A tryptophan in a loop near the start of the target's chain marks this site, alongside a histidine on a strand and several acidic side chains. The target is the B30.2/SPRY domain of the human E3 ubiquitin ligase TRIM9, and the binder is a nanobody.

Target sequence: SEVAWFAFDPGSAHSDIILSNDNLTVTCSSYDDRVVLGKTGFSKGIHYWELTVDRYDNHPDPAFGVARMDVMKDVMLGKDDKAWAMYVDNNRSWFMHNNSHTNRTEGGITKGATIGVLLDLNRKNLTFFINDEQQGPIAFDNVEGLFFPAVSLNRNVQVTLHTGLPVPDF

Starting nanobody: DVQLVESGGGLVQAGGSLRLSCAASGFTSSVKYMYWGRQAPGKGREWVSGIKVKNDRTAYASSVKGRFTISRDNAKNTLYLQMNNLKPEDTALYYCARHAWNPSLGRWTLYWGQGTQVTVSS

All structures and binding effects here are computed rather than measured. Numbering is sequential along each chain, with no antibody scheme. Each trial makes replacements in the incumbent, the best binder so far, and they carry forward only where stated.

## Trial 1

How would affinity compare if the starting binder carried Lys32→Gln/Arg107→Ser?

Result: Predicted affinity is probably lower. Lys32 hydrogen-bonds to target Thr114, and Arg107 to target Ser20. Both shorter replacements only graze the surface.

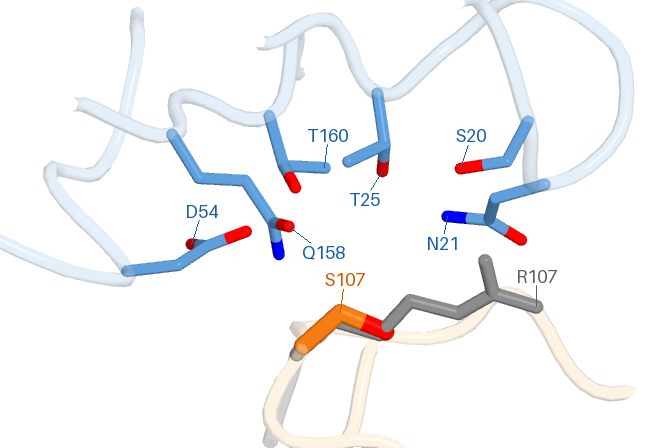
Arg107→Ser near target Ser20 and Asn21, with the old side chain gray, the new one orange and target residues blue. The close-ups each come from a single predicted structure, whose polar contacts are dashed; the text goes by what most predictions agree on, which may be fewer bonds.

## Trial 2

Does Tyr33→Lys/His99→Ser/Trp101→Arg impair binding?

Result: Yes, severe impairment is predicted. The three original rings contact target Glu50, Asp54, His162 and Leu165 between them. The variant cannot be placed reliably, so its contacts are unknown.

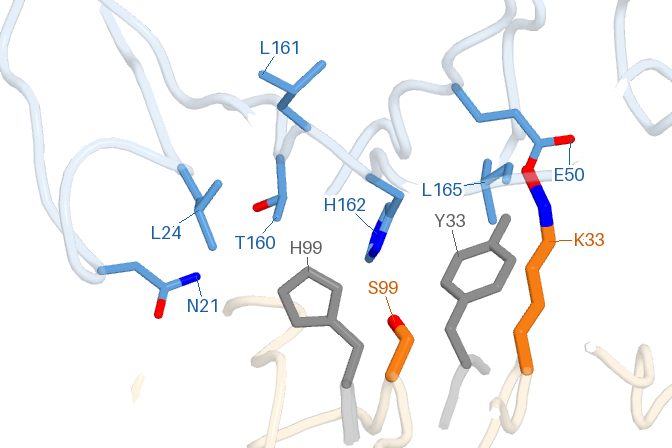
Tyr33→Lys/His99→Ser with target Glu50, His162 and Leu165.

## Trial 3

Would Tyr35→Ser/Thr58→Tyr/Ala59→Tyr bind better or worse than the incumbent?

Result: Worse; predicted binding drops. Ser35 still touches target Trp5 but loses tyrosine's hydrogen bond to the target Thr163 backbone. Tyr59 adds a bond to target Asp169, Tyr58 makes no lasting contact, and the binder shifts.

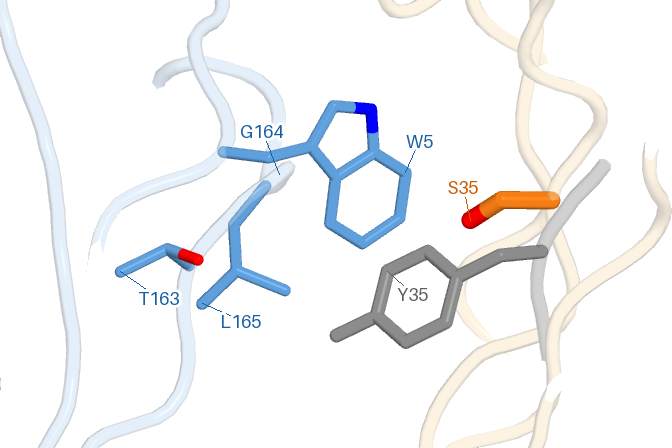
Tyr35→Ser beside target Trp5, Thr163 and Gly164.

## Trial 4

How does Lys32→His/Trp108→Leu alter the interaction?

Result: The modelled interaction is diminished. His32 loses hold of target Thr52 and Thr114. Leu108 keeps the backbone hydrogen bond to target Asn21 but lacks tryptophan's packing against target His162.

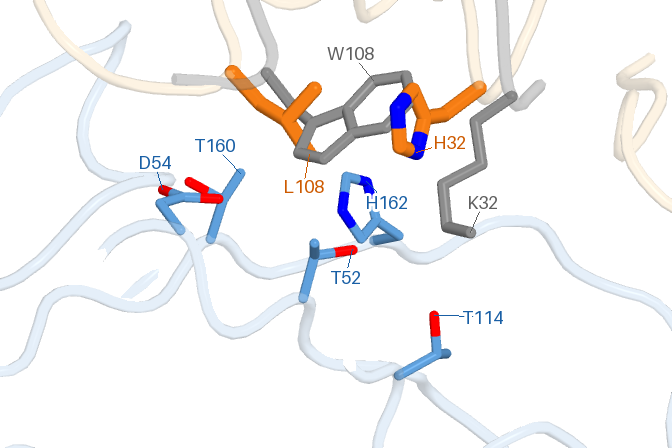
Lys32→His/Trp108→Leu with target Thr52, Thr114 and His162.

## Trial 5

Is binding lower or higher after Arg57→Met/Ala59→Val/Trp108→Leu?

Result: Neither; it is predicted to be essentially the same. Met57 gives up the salt bridge to target Asp169, and Leu108 packs less widely. Val59 adds nonpolar contact with target Val3 and Leu165, which may compensate.

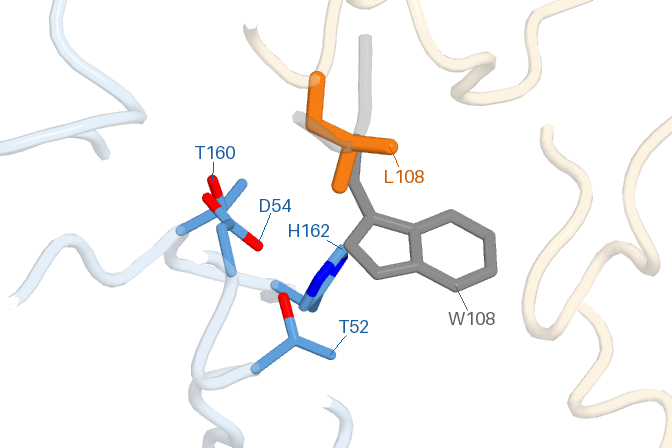
Trp108→Leu near target Thr52, Thr160 and His162.

## Trial 6

Might the Lys52→His/Ala59→Trp variant bind more poorly?

Result: Yes, far poorer binding is expected. No dependable pose emerges. Losing Lys52's salt bridges to target Glu50 and Asp132 could be responsible, as could crowding where the small Ala59 meets target Pro166.

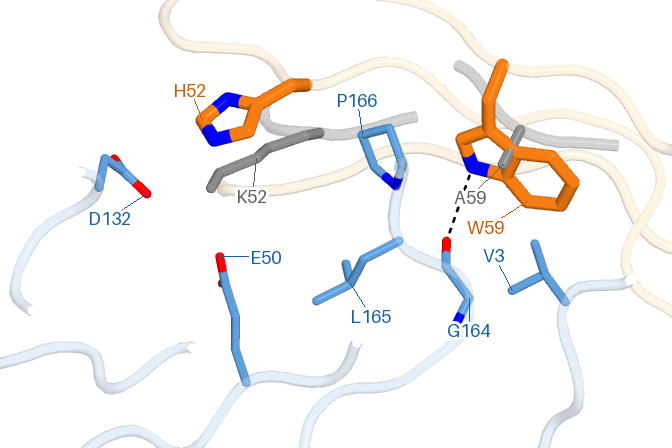
Lys52→His/Ala59→Trp with target Glu50, Asp132 and Pro166.

## Trial 7

How would a binder differing only by Tyr33→Arg/His99→Val/Leu110→Val compare in affinity?

Result: Its predicted affinity is much lower than the incumbent's. Tyr33 and His99 both rest against target His162, and Leu110 against target Leu24. Disrupting that packing may explain why the variant finds no convincing placement.

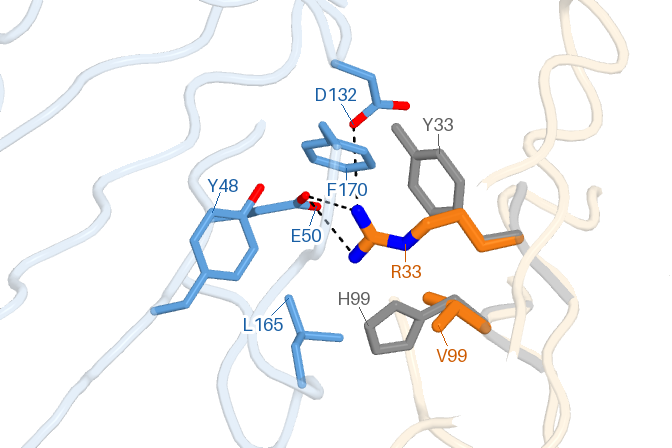
Tyr33→Arg/His99→Val near target Tyr48, Glu50 and Asp132, with the old binder laid onto the new pose.

## Trial 8

Does Trp101→His/Trp108→Asn impair binding?

Result: Yes, modelled binding is impaired. His101 no longer covers target Asp54, and Asn108 loses target Thr52 and Thr160. The smaller, polar side chains probably cover these strands less well.

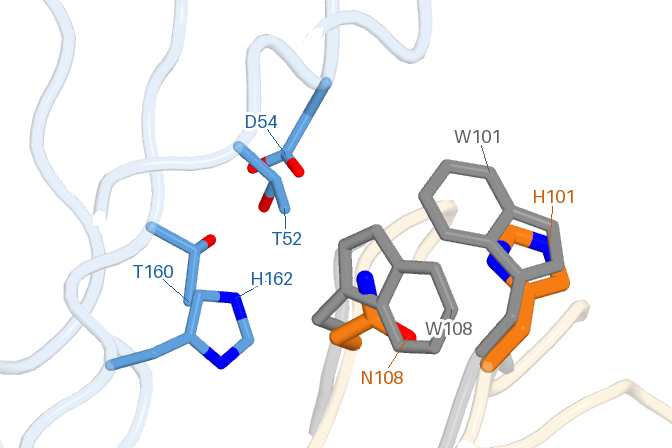
Trp101→His/Trp108→Asn over target Thr52, Asp54 and Thr160.

## Trial 9

Would His99→Phe/Arg107→Glu/Trp108→Tyr bind better or worse?

Result: Better; predicted binding improves, and this becomes the incumbent. Phe99 trades a hydrogen bond to target His162 for broader packing across target Leu24, Thr160 and His162. Glu107 retains the bond to target Ser20, and Tyr108 still lies against target Thr52. No single replacement can be credited.

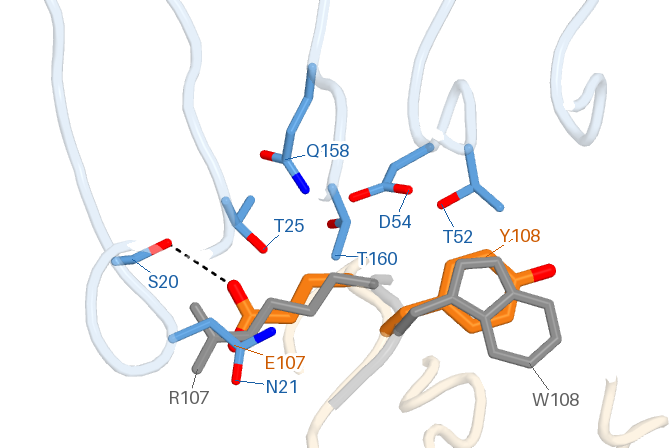
Arg107→Glu/Trp108→Tyr with target Ser20, Asn21 and Thr52.

## Trial 10

What does Arg57→His/Gly106→Tyr do to the interaction?

Result: It leaves the computed interaction about the same. His57 stays against target Pro166 and Asp169. Tyr106 keeps the backbone bond to target Gln158 and reaches target Arg55 and Lys111, with no evident net benefit.

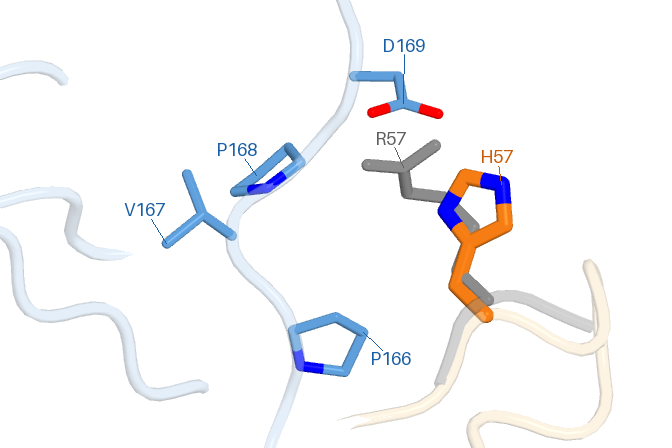
Arg57→His beside target Pro166, Val167 and Asp169.

## Trial 11

Is binding lower or higher after Glu107→Arg/Leu110→Met?

Result: Much lower, by prediction. Arg107 gains contacts with target Asn21, Thr25 and Asp54, but Met110 loses target Leu24 and a backbone bond to Asn21. Binder Tyr33 also parts from target Glu50, and these losses may outweigh the gains.

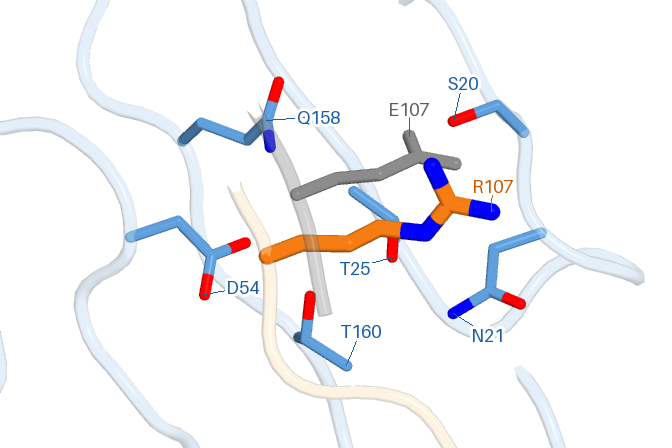
Glu107→Arg among target Asn21, Thr25 and Asp54.

## Trial 12

Might Tyr35→Val/Gly50→Leu be expected to weaken binding?

Result: Yes, far weaker binding is expected. The variant's pose is uncertain. Valine cannot reproduce Tyr35's hydrogen bond to the target Thr163 backbone, and Leu50 may crowd target Gly164, which glycine only brushes.

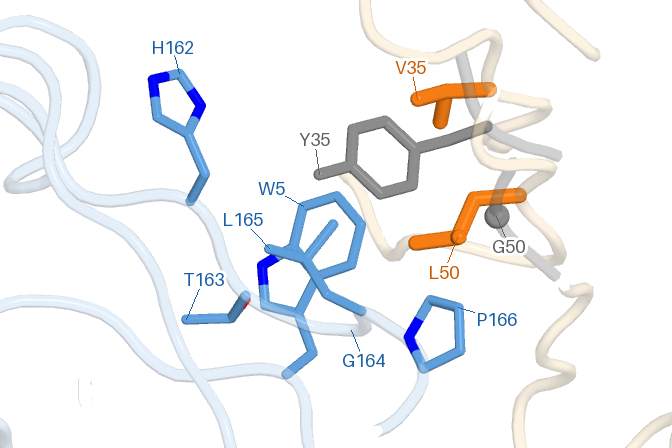
Tyr35→Val/Gly50→Leu with target Trp5, Thr163 and Gly164.

## Trial 13

How would affinity compare if the incumbent carried Lys32→Pro/Phe99→Ser?

Result: Predicted affinity is higher, and both replacements carry forward. Pro32 gives up lysine's hydrogen bonds to the target, while Ser99 exchanges packing for a bond to target His162. The benefit may be indirect: binder Tyr108 now meets that histidine, and binder Arg45 and Trp112 settle against target Trp5.

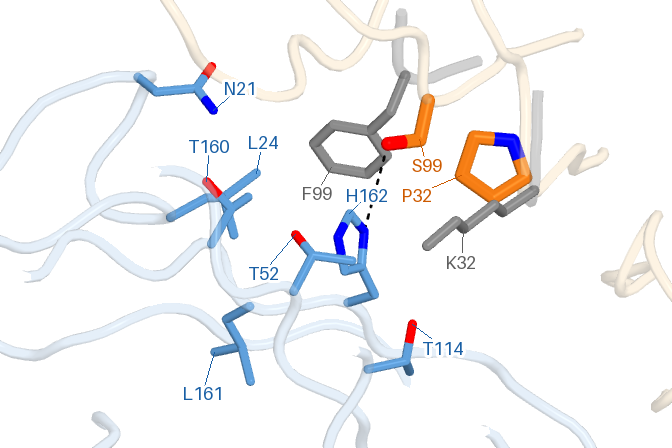
Lys32→Pro/Phe99→Ser with target Leu24, Thr114 and His162.

## Trial 14

Does Tyr33→His/Thr109→Gln/Leu110→Tyr impair binding?

Result: Yes, a large loss is predicted. His33 still hydrogen-bonds to target Glu50 but stops packing against it. His33 and Tyr110 both bond to target His162, which loses binder Ser99, and Gln109 remains peripheral. These contacts do not explain so large a drop.

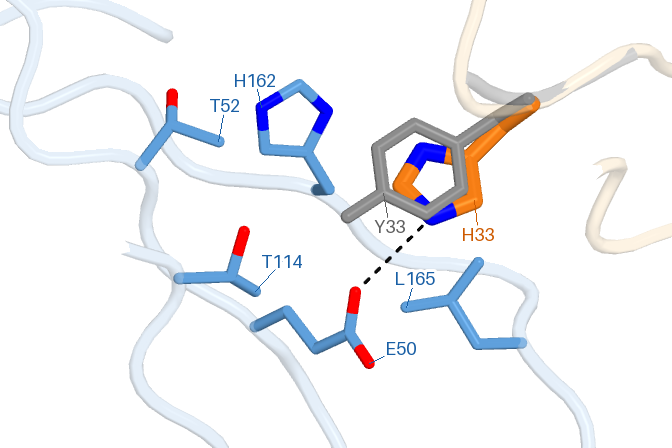
Tyr33→His near target Glu50, His162 and Leu165.

## Trial 15

Would Tyr33→Phe/Trp101→Val/Gly106→Arg bind better or worse?

Result: Far worse; predicted binding drops steeply. Phe33 lacks the hydroxyl that bonds to target Glu50, Val101 loses target Asp54, and Arg106 brings positive charge close to the similarly charged target Lys111. Any of these could contribute.

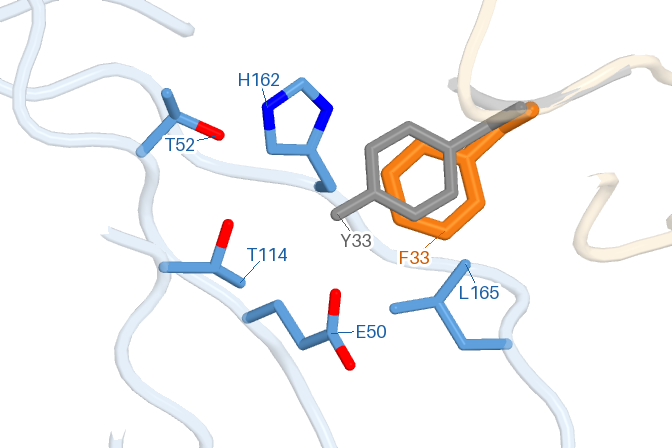
Tyr33→Phe near target Glu50, His162 and Leu165.

## Trial 16

How does Pro103→Glu/Glu107→Arg alter the interaction?

Result: The modelled interaction is enhanced, giving a new incumbent. Binder position 103 has no stable target contact before or after. Arg107 hydrogen-bonds to target Asn21 and lies against target Asp54, whose negative charge may suit it. Trial 11 includes the same replacement with the opposite outcome, so the accompanying residues appear to matter.

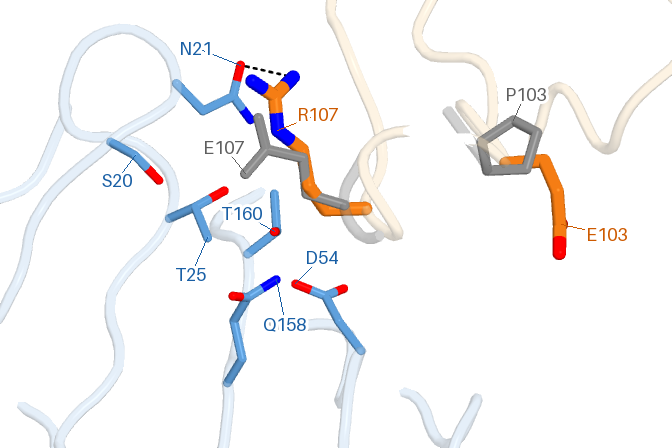
Pro103→Glu/Glu107→Arg with target Ser20, Asn21 and Asp54.

## Trial 17

Is binding lower or higher after Asn102→Asp/Arg107→Glu?

Result: Lower, by prediction. Glu107 loses the hydrogen bond to target Asn21 and the contact with target Asp54. Asp102, like the asparagine, has no regular partner on the target, though a more negative loop may be unwelcome near that aspartate.

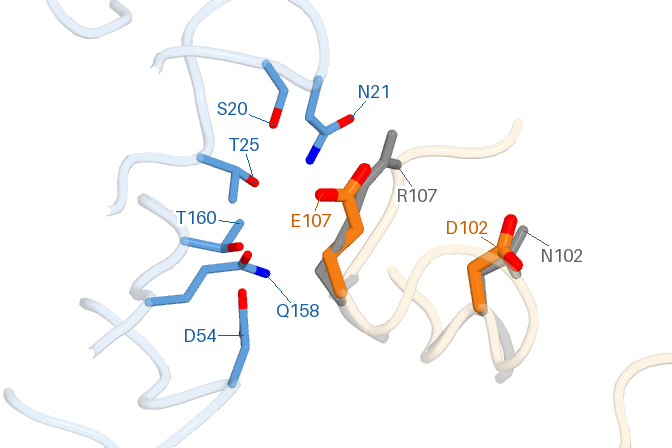
Asn102→Asp/Arg107→Glu with target Asn21, Thr25 and Asp54.

## What does this target want?

The best design comes from trial 16 and is predicted to bind far better than the start, with a confidently modelled interface. It carries Lys32→Pro/His99→Ser/Pro103→Glu/Trp108→Tyr, with position 107 back at arginine.

Final sequence: DVQLVESGGGLVQAGGSLRLSCAASGFTSSVPYMYWGRQAPGKGREWVSGIKVKNDRTAYASSVKGRFTISRDNAKNTLYLQMNNLKPEDTALYYCARSAWNESLGRYTLYWGQGTQVTVSS

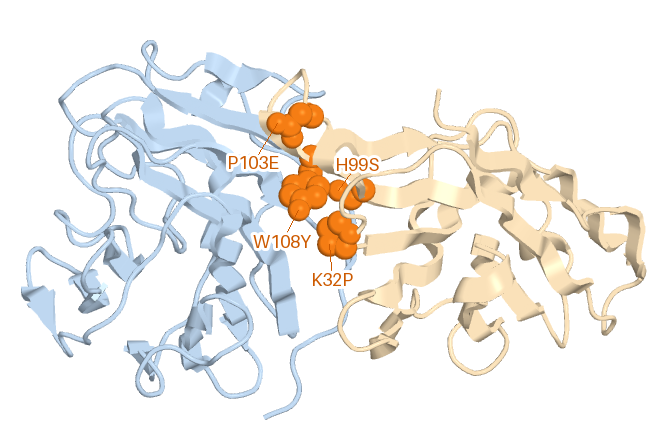
The final complex, with the target pale blue, the binder pale orange and side chains that differ from the start as orange spheres.

Because every trial combines replacements, preferences at single positions are inferences. The predictions favor an aromatic core: binder Tyr33 bonding to target Glu50 and covering target His162 and Leu165, with binder Tyr35, Trp47 and Trp112 around target Trp5. They also favor keeping binder Lys52 and Lys54 opposite the target's acidic Glu50/Asp132 patch, though Lys54 goes untested. Binder position 57, beside target Pro166 and Asp169, appears more tolerant.

In the binder's CDR3, the favored combination is a small, polar Ser99, Trp101 and Arg107 against target Asp54, and Tyr108 over target Thr52 and His162, with backbone bonds to target Asn21 and Gln158. The choices at 99 and 107 seem to depend on their neighbors.

The predictions argue against replacing binder Tyr33, even with another ring, and against shrinking Tyr35 or Trp101 or replacing Lys52 or Leu110. Bulk at binder Gly50 and positive charge beside target Lys111 are also best avoided.